Q: What is the target, and where is its site?

A: It is the bacterial response regulator SirA, possibly a single domain of it. The site is largely helical, mixing hydrophobic and charged side chains. All structures and binding effects here are computed, not measured.

Q: The target sequence is: MSDIKADEIIDLKGLNCPMPMLKTKKALQNTTAGKILQVEITDAGSKSDMPALLKRSGDELLEVKEAGGVYTFLIKKK

The starting binder, a nanobody numbered sequentially along its chain, is: QVQLVEYGGGSVQAGGYLRLSCVASGSISGFVYFGWYRQAPGKERELVASIIDDYLPKYADSVKGRFTISRDNAKNTVYLQMNSLKPEDTAVYYCAAIASSDIDLFYWGQGTQVTVSS

Backbone model:
Amino acid sequence: MSDIKADEIIDLKGLNCPMPMLKTKKALQNTTAGKILQVEITDAGSKSDMPALLKRSGDELLEVKEAGGVYTFLIKKK
Amino acid sequence: QVQLVEYGGGSVQAGGYLRLSCVASGSISGFVYFGWYRQAPGKERELVASIIDDYLPKYADSVKGRFTISRDNAKNTVYLQMNSLKPEDTAVYYCAAIASSDIDLFYWGQGTQVTVSS
Repeated sequence: MSDIKADEIIDLKGLNCPMPMLKTKKALQNTTAGKILQVEITDAGSKSDMPALLKRSGDELLEVKEAGGVYTFLIKKK
Repeated sequence: QVQLVEYGGGSVQAGGYLRLSCVASGSISGFVYFGWYRQAPGKERELVASIIDDYLPKYADSVKGRFTISRDNAKNTVYLQMNSLKPEDTAVYYCAAIASSDIDLFYWGQGTQVTVSS
């Protein structure tokens, strides 16, 4: 069990490409450096898309969990 | 007020190539998403290729390695290079876009026919 606590939880379950990535990108643009977002997505494409998006943006992917068809990403805004 | 127009459709033999383009016009600037979709007779419209900004391309499994999406931001144009075409690629191809000003709003083109004969 992760000890990392998110500052904000963003529910994107049920949304399909491109919405999970576009909404994550917008949320990160509005997030203060050092804050941690928890983003919840059911679209399987997010497994490869999220690391790629964050590599370009420079934000840090702290953890990825997969349970019950839900991918949970913990992201630290840089 | 935003119009998307597809170009480059046509008929080719299997194994051939085509390059589609989609030109976005209107008063809106700053597109964050372009996608190519296709619809064959009797089938639902499906995503073929998309790109978020200029760096996050995605492809349907059926076209990976054969199709390439790219964009030219200066011309508000997105391209689909289609190589090694197969009869099952026959469809009407549609361009879609999302502007940064409203990420919940899709703009759609009218479509261009692609026909691949064996």

What does I103F do in CDR3, where Ile103 rests against target Leu22, Lys23 and Lys26?

A: The modelled interaction gets weaker. Phe103 keeps those partners, but binder Phe106 loses target Met19, so the added bulk may disturb nearby packing. The start remains the running best.

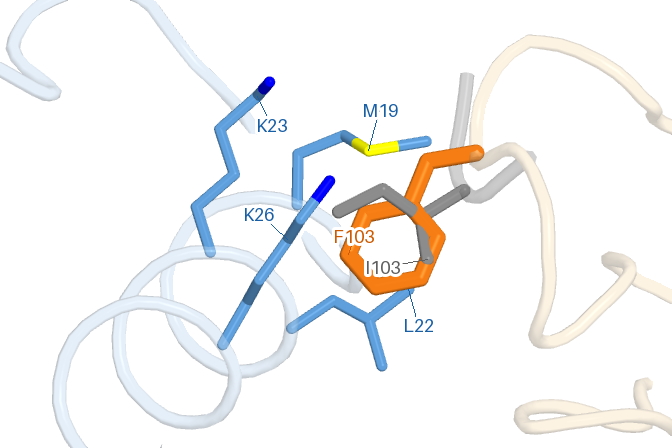
I103F, with the old side chain gray, the new one orange, and target Met19, Leu22, Lys23 and Lys26 blue. The close-ups each come from a single predicted structure, whose polar contacts are dashed; the text counts only contacts that most of the models share.

Q: What about Y33R/L56I/F106G? Binder Tyr33 touches target Pro18, Leu56 touches target Leu53, and Phe106 covers target Pro18 and Met19.

A: The modelled interaction becomes much weaker, and no reliable pose emerges. Removing both rings from target Pro18 is a plausible cause, though no edit is isolated.

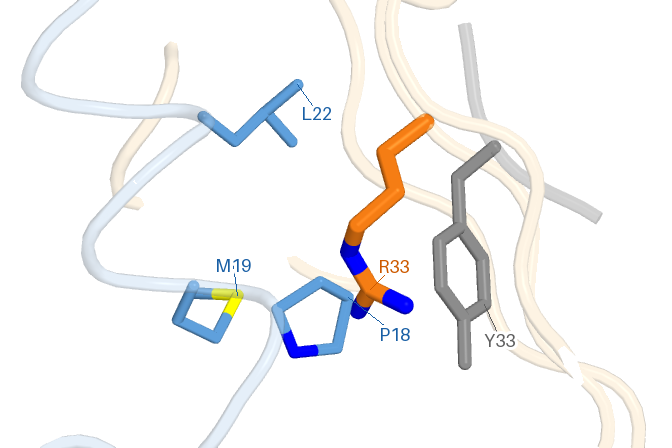
Y33R beside target Pro18, Met19 and Leu22.

Q: And D53L/Y55F in CDR2? Asp53 forms a salt bridge with target Lys25, while Tyr55 lies against target Leu53 and Arg56.

A: This candidate strengthens the modelled interaction and becomes the running best. Binder Leu53 meets target Leu22 and Lys25, and Phe55 keeps the tyrosine's partners, although Ile52 loses target Met21. Hydrophobic packing may be worth more here than the salt bridge, but either edit could be responsible.

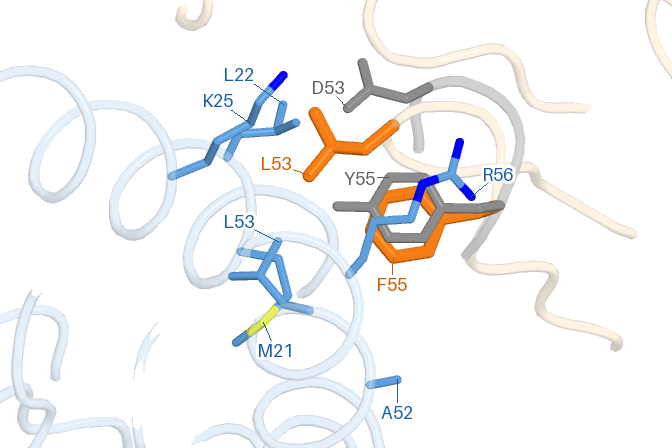
D53L/Y55F with target Leu22, Lys25, Leu53 and Arg56.

Q: Val32 in CDR1 contacts target Leu22. How does V32F fare?

A: The modelled interaction is about the same, so Val32 stays. The ring reaches target Lys25 too, and binder Ser100 gains a backbone hydrogen bond to target Lys26, without evident benefit.

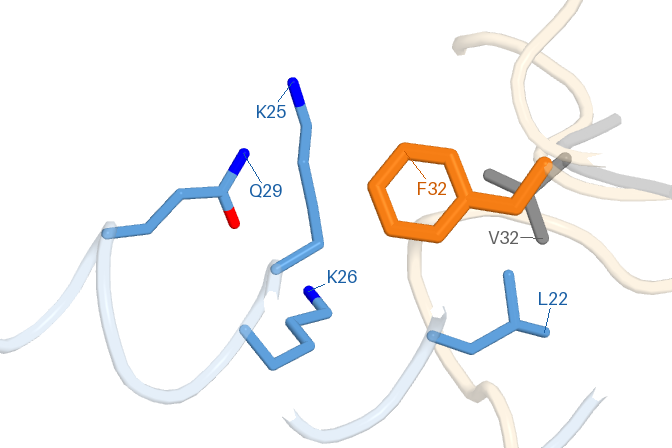
V32F with target Leu22, Lys25, Lys26 and Gln29.

Q: And V32Y, replacing that same valine on target Leu22?

A: Again the modelled interaction holds level, and the running best stands. Tyr32 touches target Leu22 and Lys25 and hydrogen-bonds to target Gln29. Extra contacts need not improve predicted binding.

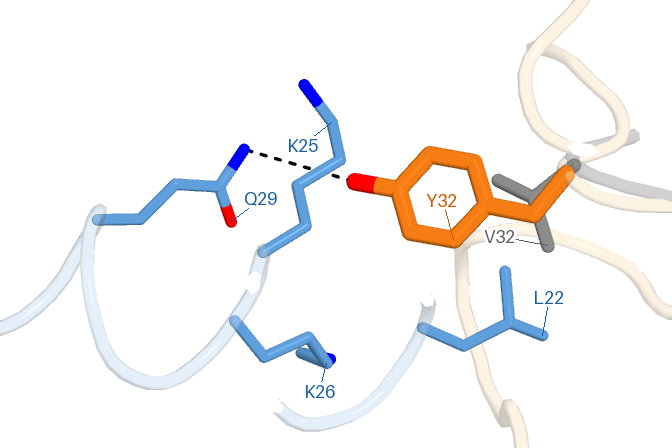
V32Y with target Leu22, Lys25, Lys26 and Gln29.

Q: What happens with I28L/S100D/F106W? Binder Ile28 and Ser100 have no lasting target contact, and Phe106 sits on target Pro18 and Met19.

A: The modelled interaction gets stronger, and all three edits carry forward. Asp100 makes a salt bridge and a backbone hydrogen bond with target Lys26, Trp106 offers a broader ring to target Pro18 and Met19, and Leu28 stays off the interface. The charge pair and the larger ring may both contribute.

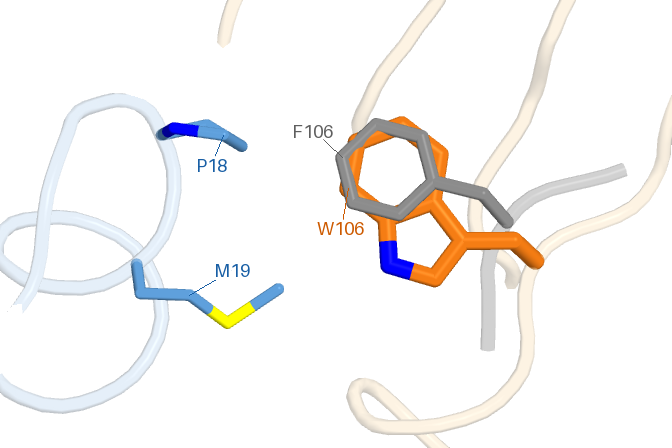
F106W with target Pro18 and Met19.

Q: How about Y33R/D54S? Binder Tyr33 rests on target Pro18, and Asp54 now just grazes target Arg56.

A: A much weaker modelled interaction results, with no dependable pose. Both candidates containing Y33R behave this way, suggesting that arginine is a poor substitute for a ring against the nonpolar proline, although other edits accompany it each time.

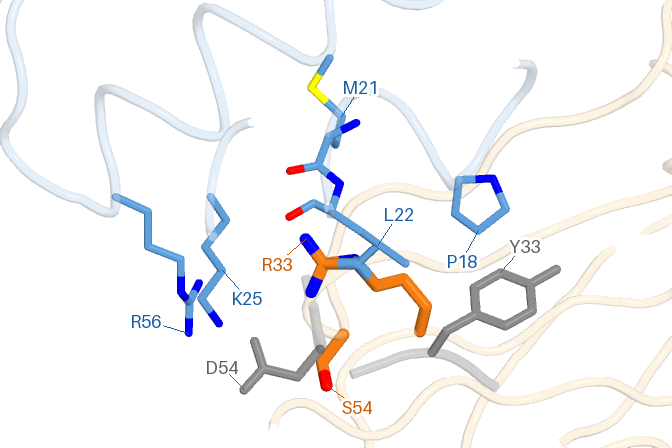
Y33R/D54S with target Pro18, Leu22, Lys25 and Arg56.

Q: Pro57 in CDR2 has no regular partner on the target. What does P57L do?

A: It makes the modelled interaction stronger and joins the running best. Leu57 has no regular partner either, so contacts don't explain the gain. Replacing proline might let the loop settle differently.

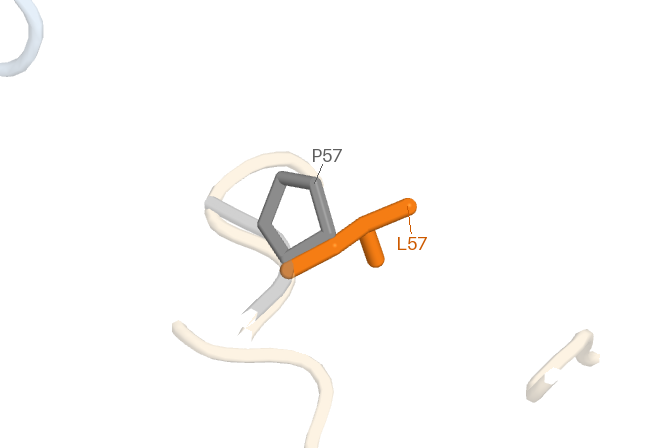
P57L, with no target residue near enough to draw.

Q: And Y33I/K58F? Binder Tyr33 lies on target Pro18, while Lys58 touches target Cys17 and forms a salt bridge with target Asp49.

A: The modelled interaction weakens sharply. Ile33 contacts target Pro18 and Leu22, and Phe58 keeps target Cys17 but cannot form the bridge. Binder Leu53 also loses target Leu22, and Asp104 its bridge to target Lys23. Lost charge pairs and the missing tyrosine ring could both matter.

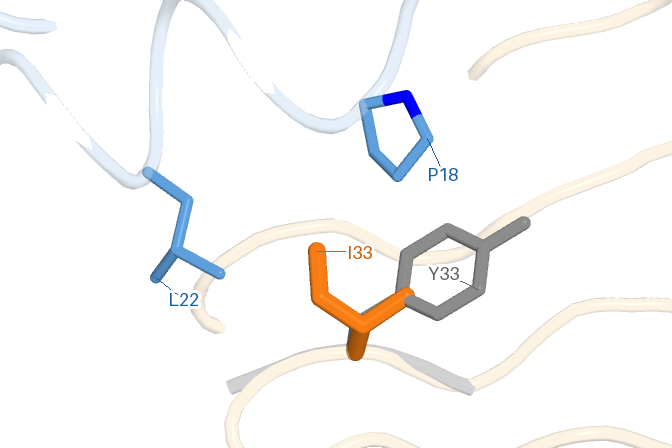
Y33I with target Pro18 and Leu22.

Q: What of I52L/L53R/F55L? Binder Ile52 touches target Pro18; binder Leu53 covers target Met21, Leu22 and Lys25; and Phe55 meets target Ala52, Leu53 and Arg56.

A: This gives a far weaker modelled interaction. Leu52 shifts to target Met21 and Leu22, and Leu55 contacts target Lys25, Leu53 and Arg56. Arg53 puts positive charge near target Lys25, so repulsion is a likely contributor.

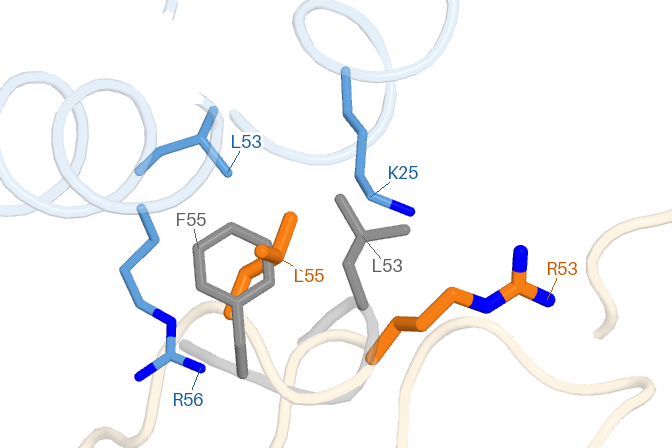
L53R/F55L with target Lys25, Leu53 and Arg56, the old binder overlaid on the new pose.

Q: How does I52D/L56Y/K58H fare? Binder Ile52 sits on target Pro18, Leu56 on target Asp49, and Lys58 engages target Cys17 and Asp49.

A: The modelled interaction gets much weaker. Tyr56 hydrogen-bonds to target Asp49 and touches target Ala52, but Asp52 disengages, His58 only brushes the lysine's partners, and binder Leu53 loses its packing. The new polar contacts, including some from binder Asp54, apparently cannot repay those losses.

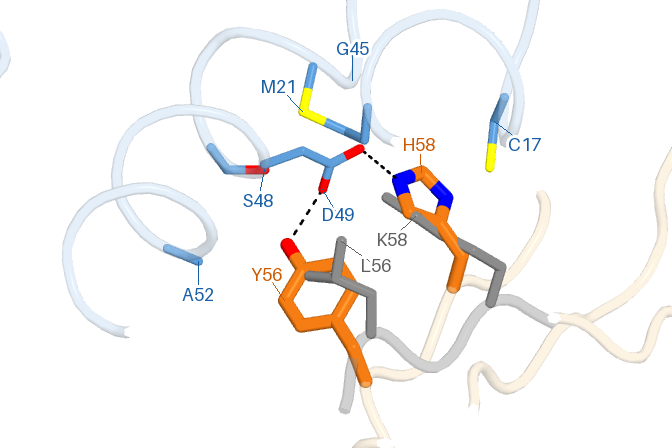
L56Y/K58H with target Cys17, Met21, Asp49 and Ala52.

Q: And V32I/I52L/I98T? Binder Val32 and Ile98 both contact target Leu22, and Ile52 contacts target Pro18.

A: The modelled interaction is greatly weakened. Ile32 keeps target Leu22, Thr98 hardly reaches it, and Leu52 moves onto target Met21 and Leu22, which binder Leu53 loses. A different branching at 52 may displace its neighbour, while the smaller, polar threonine may thin the hydrophobic cover.

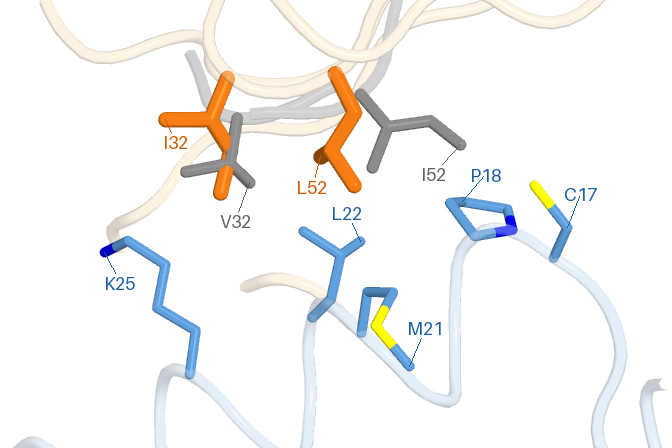
V32I/I52L with target Pro18, Met21, Leu22 and Lys25.

Q: What does L53F/D104Q do? Binder Leu53 lies across target Met21, Leu22 and Lys25, and Asp104 pairs with target Lys23.

A: It leaves the modelled interaction essentially unchanged and is not kept. Phe53 contacts target Leu22, Lys25 and Leu53, while Gln104 only skims target Lys23. Binder Asp54 gains a salt bridge to target Arg56, so gains and losses may cancel.

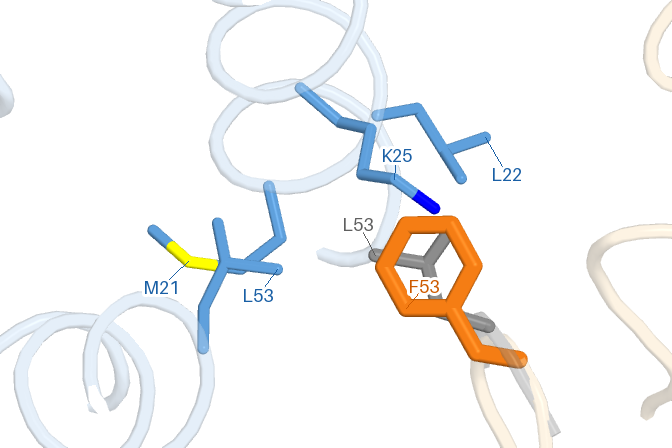
L53F with target Met21, Leu22, Lys25 and Leu53.

Q: How about V32A/L57P, where binder Val32 touches target Leu22 and Leu57 has no consistent contact?

A: The modelled interaction weakens. Ala32 still touches target Leu22, Pro57 remains unengaged, and Asp104 loses its bridge to target Lys23. Undoing P57L could account for this, leaving alanine's effect unclear.

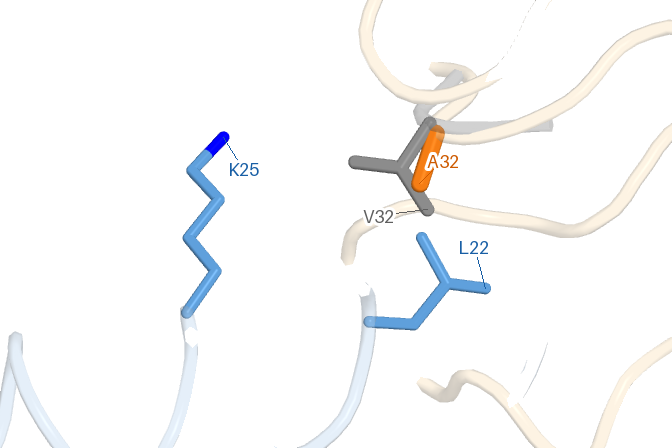
V32A with target Leu22 and Lys25.

Q: And V32E/L53K/D100E? Binder Val32 touches target Leu22, binder Leu53 covers target Met21, Leu22 and Lys25, and Asp100 pairs with target Lys26.

A: Here the modelled interaction is far weaker. Glu32 forms a salt bridge with target Lys25, but Lys53 and Glu100 find no stable partners. Swapping hydrophobic side chains for charged ones around target Leu22 probably hurts, as may losing the pair with target Lys26.

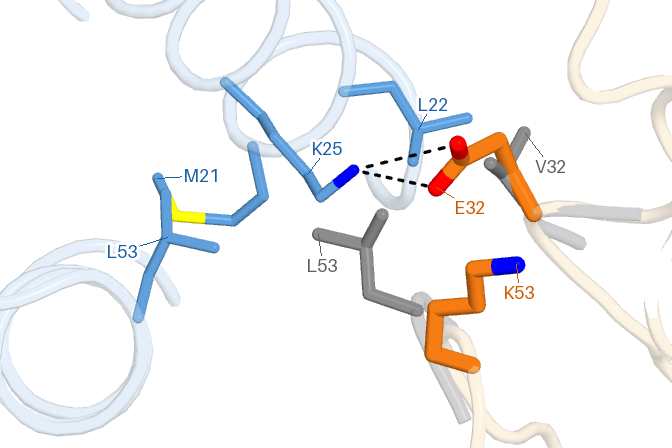
V32E/L53K with target Met21, Leu22, Lys25 and Leu53.

Q: What about L53P/D100E, replacing the same leucine on target Met21, Leu22 and Lys25 and aspartate on target Lys26?

A: The modelled interaction gets weaker. Pro53 falls out of contact, and Glu100 scarcely meets target Lys26. Proline probably lacks leucine's reach, and glutamate may be too long for the aspartate's geometry, but their effects are not separated.

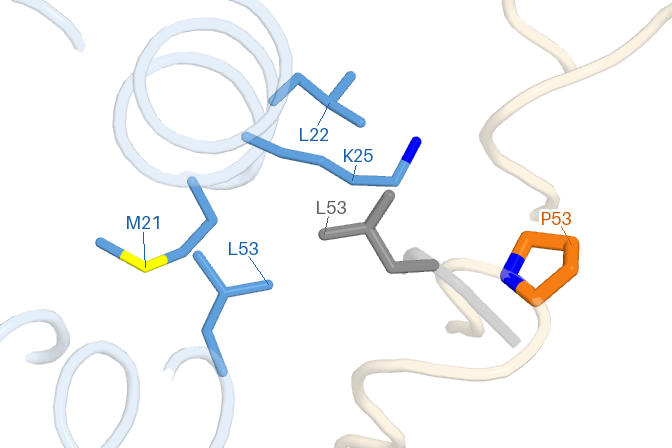
L53P with target Met21, Leu22, Lys25 and Leu53.

Q: Which design is best overall?

A: The one carrying I28L/D53L/Y55F/P57L/S100D/F106W. Its modelled interaction is much stronger than the start's, and its interface is confidently predicted. Its sequence is: QVQLVEYGGGSVQAGGYLRLSCVASGSLSGFVYFGWYRQAPGKERELVASIILDFLLKYADSVKGRFTISRDNAKNTVYLQMNSLKPEDTAVYYCAAIADSDIDLWYWGQGTQVTVSS

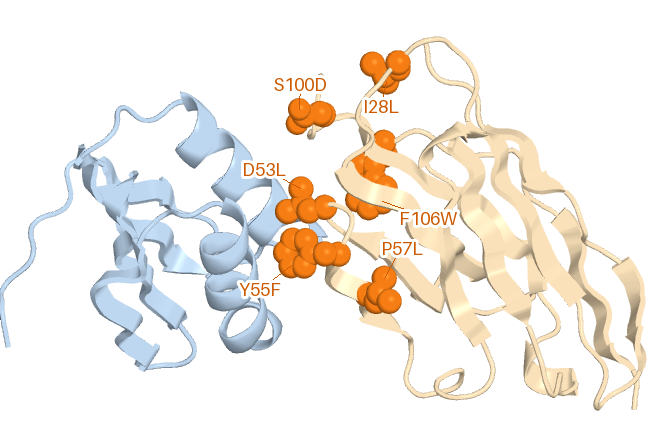
The final complex, with the target pale blue, the binder pale orange, and side chains changed from the start as orange spheres.

Q: What does this target want from a binder?

A: The predictions favor hydrophobic cover supported by matching charges. Binder Tyr33, Ile52 and Trp106 gather on target Pro18, with Trp106 also on target Met19. Binder Val32, Leu53, Ile98 and Ile103 surround target Leu22, and Phe55 lies against target Ala52, Leu53 and Arg56. Binder Lys58 pairs with target Asp49, Asp100 with target Lys26, and Asp104, seemingly more replaceable, with target Lys23. Leucine is favored over proline at binder position 57, despite lacking a direct partner.

On the binder, aromatic rings appear tolerated at 32 and 53, but phenylalanine is disfavored at 103. The predictions also argue against replacing Tyr33, Ile52 or Lys58, putting positive charge or proline at 53, and lengthening Asp100 to glutamate, although those warnings all rest on combined edits.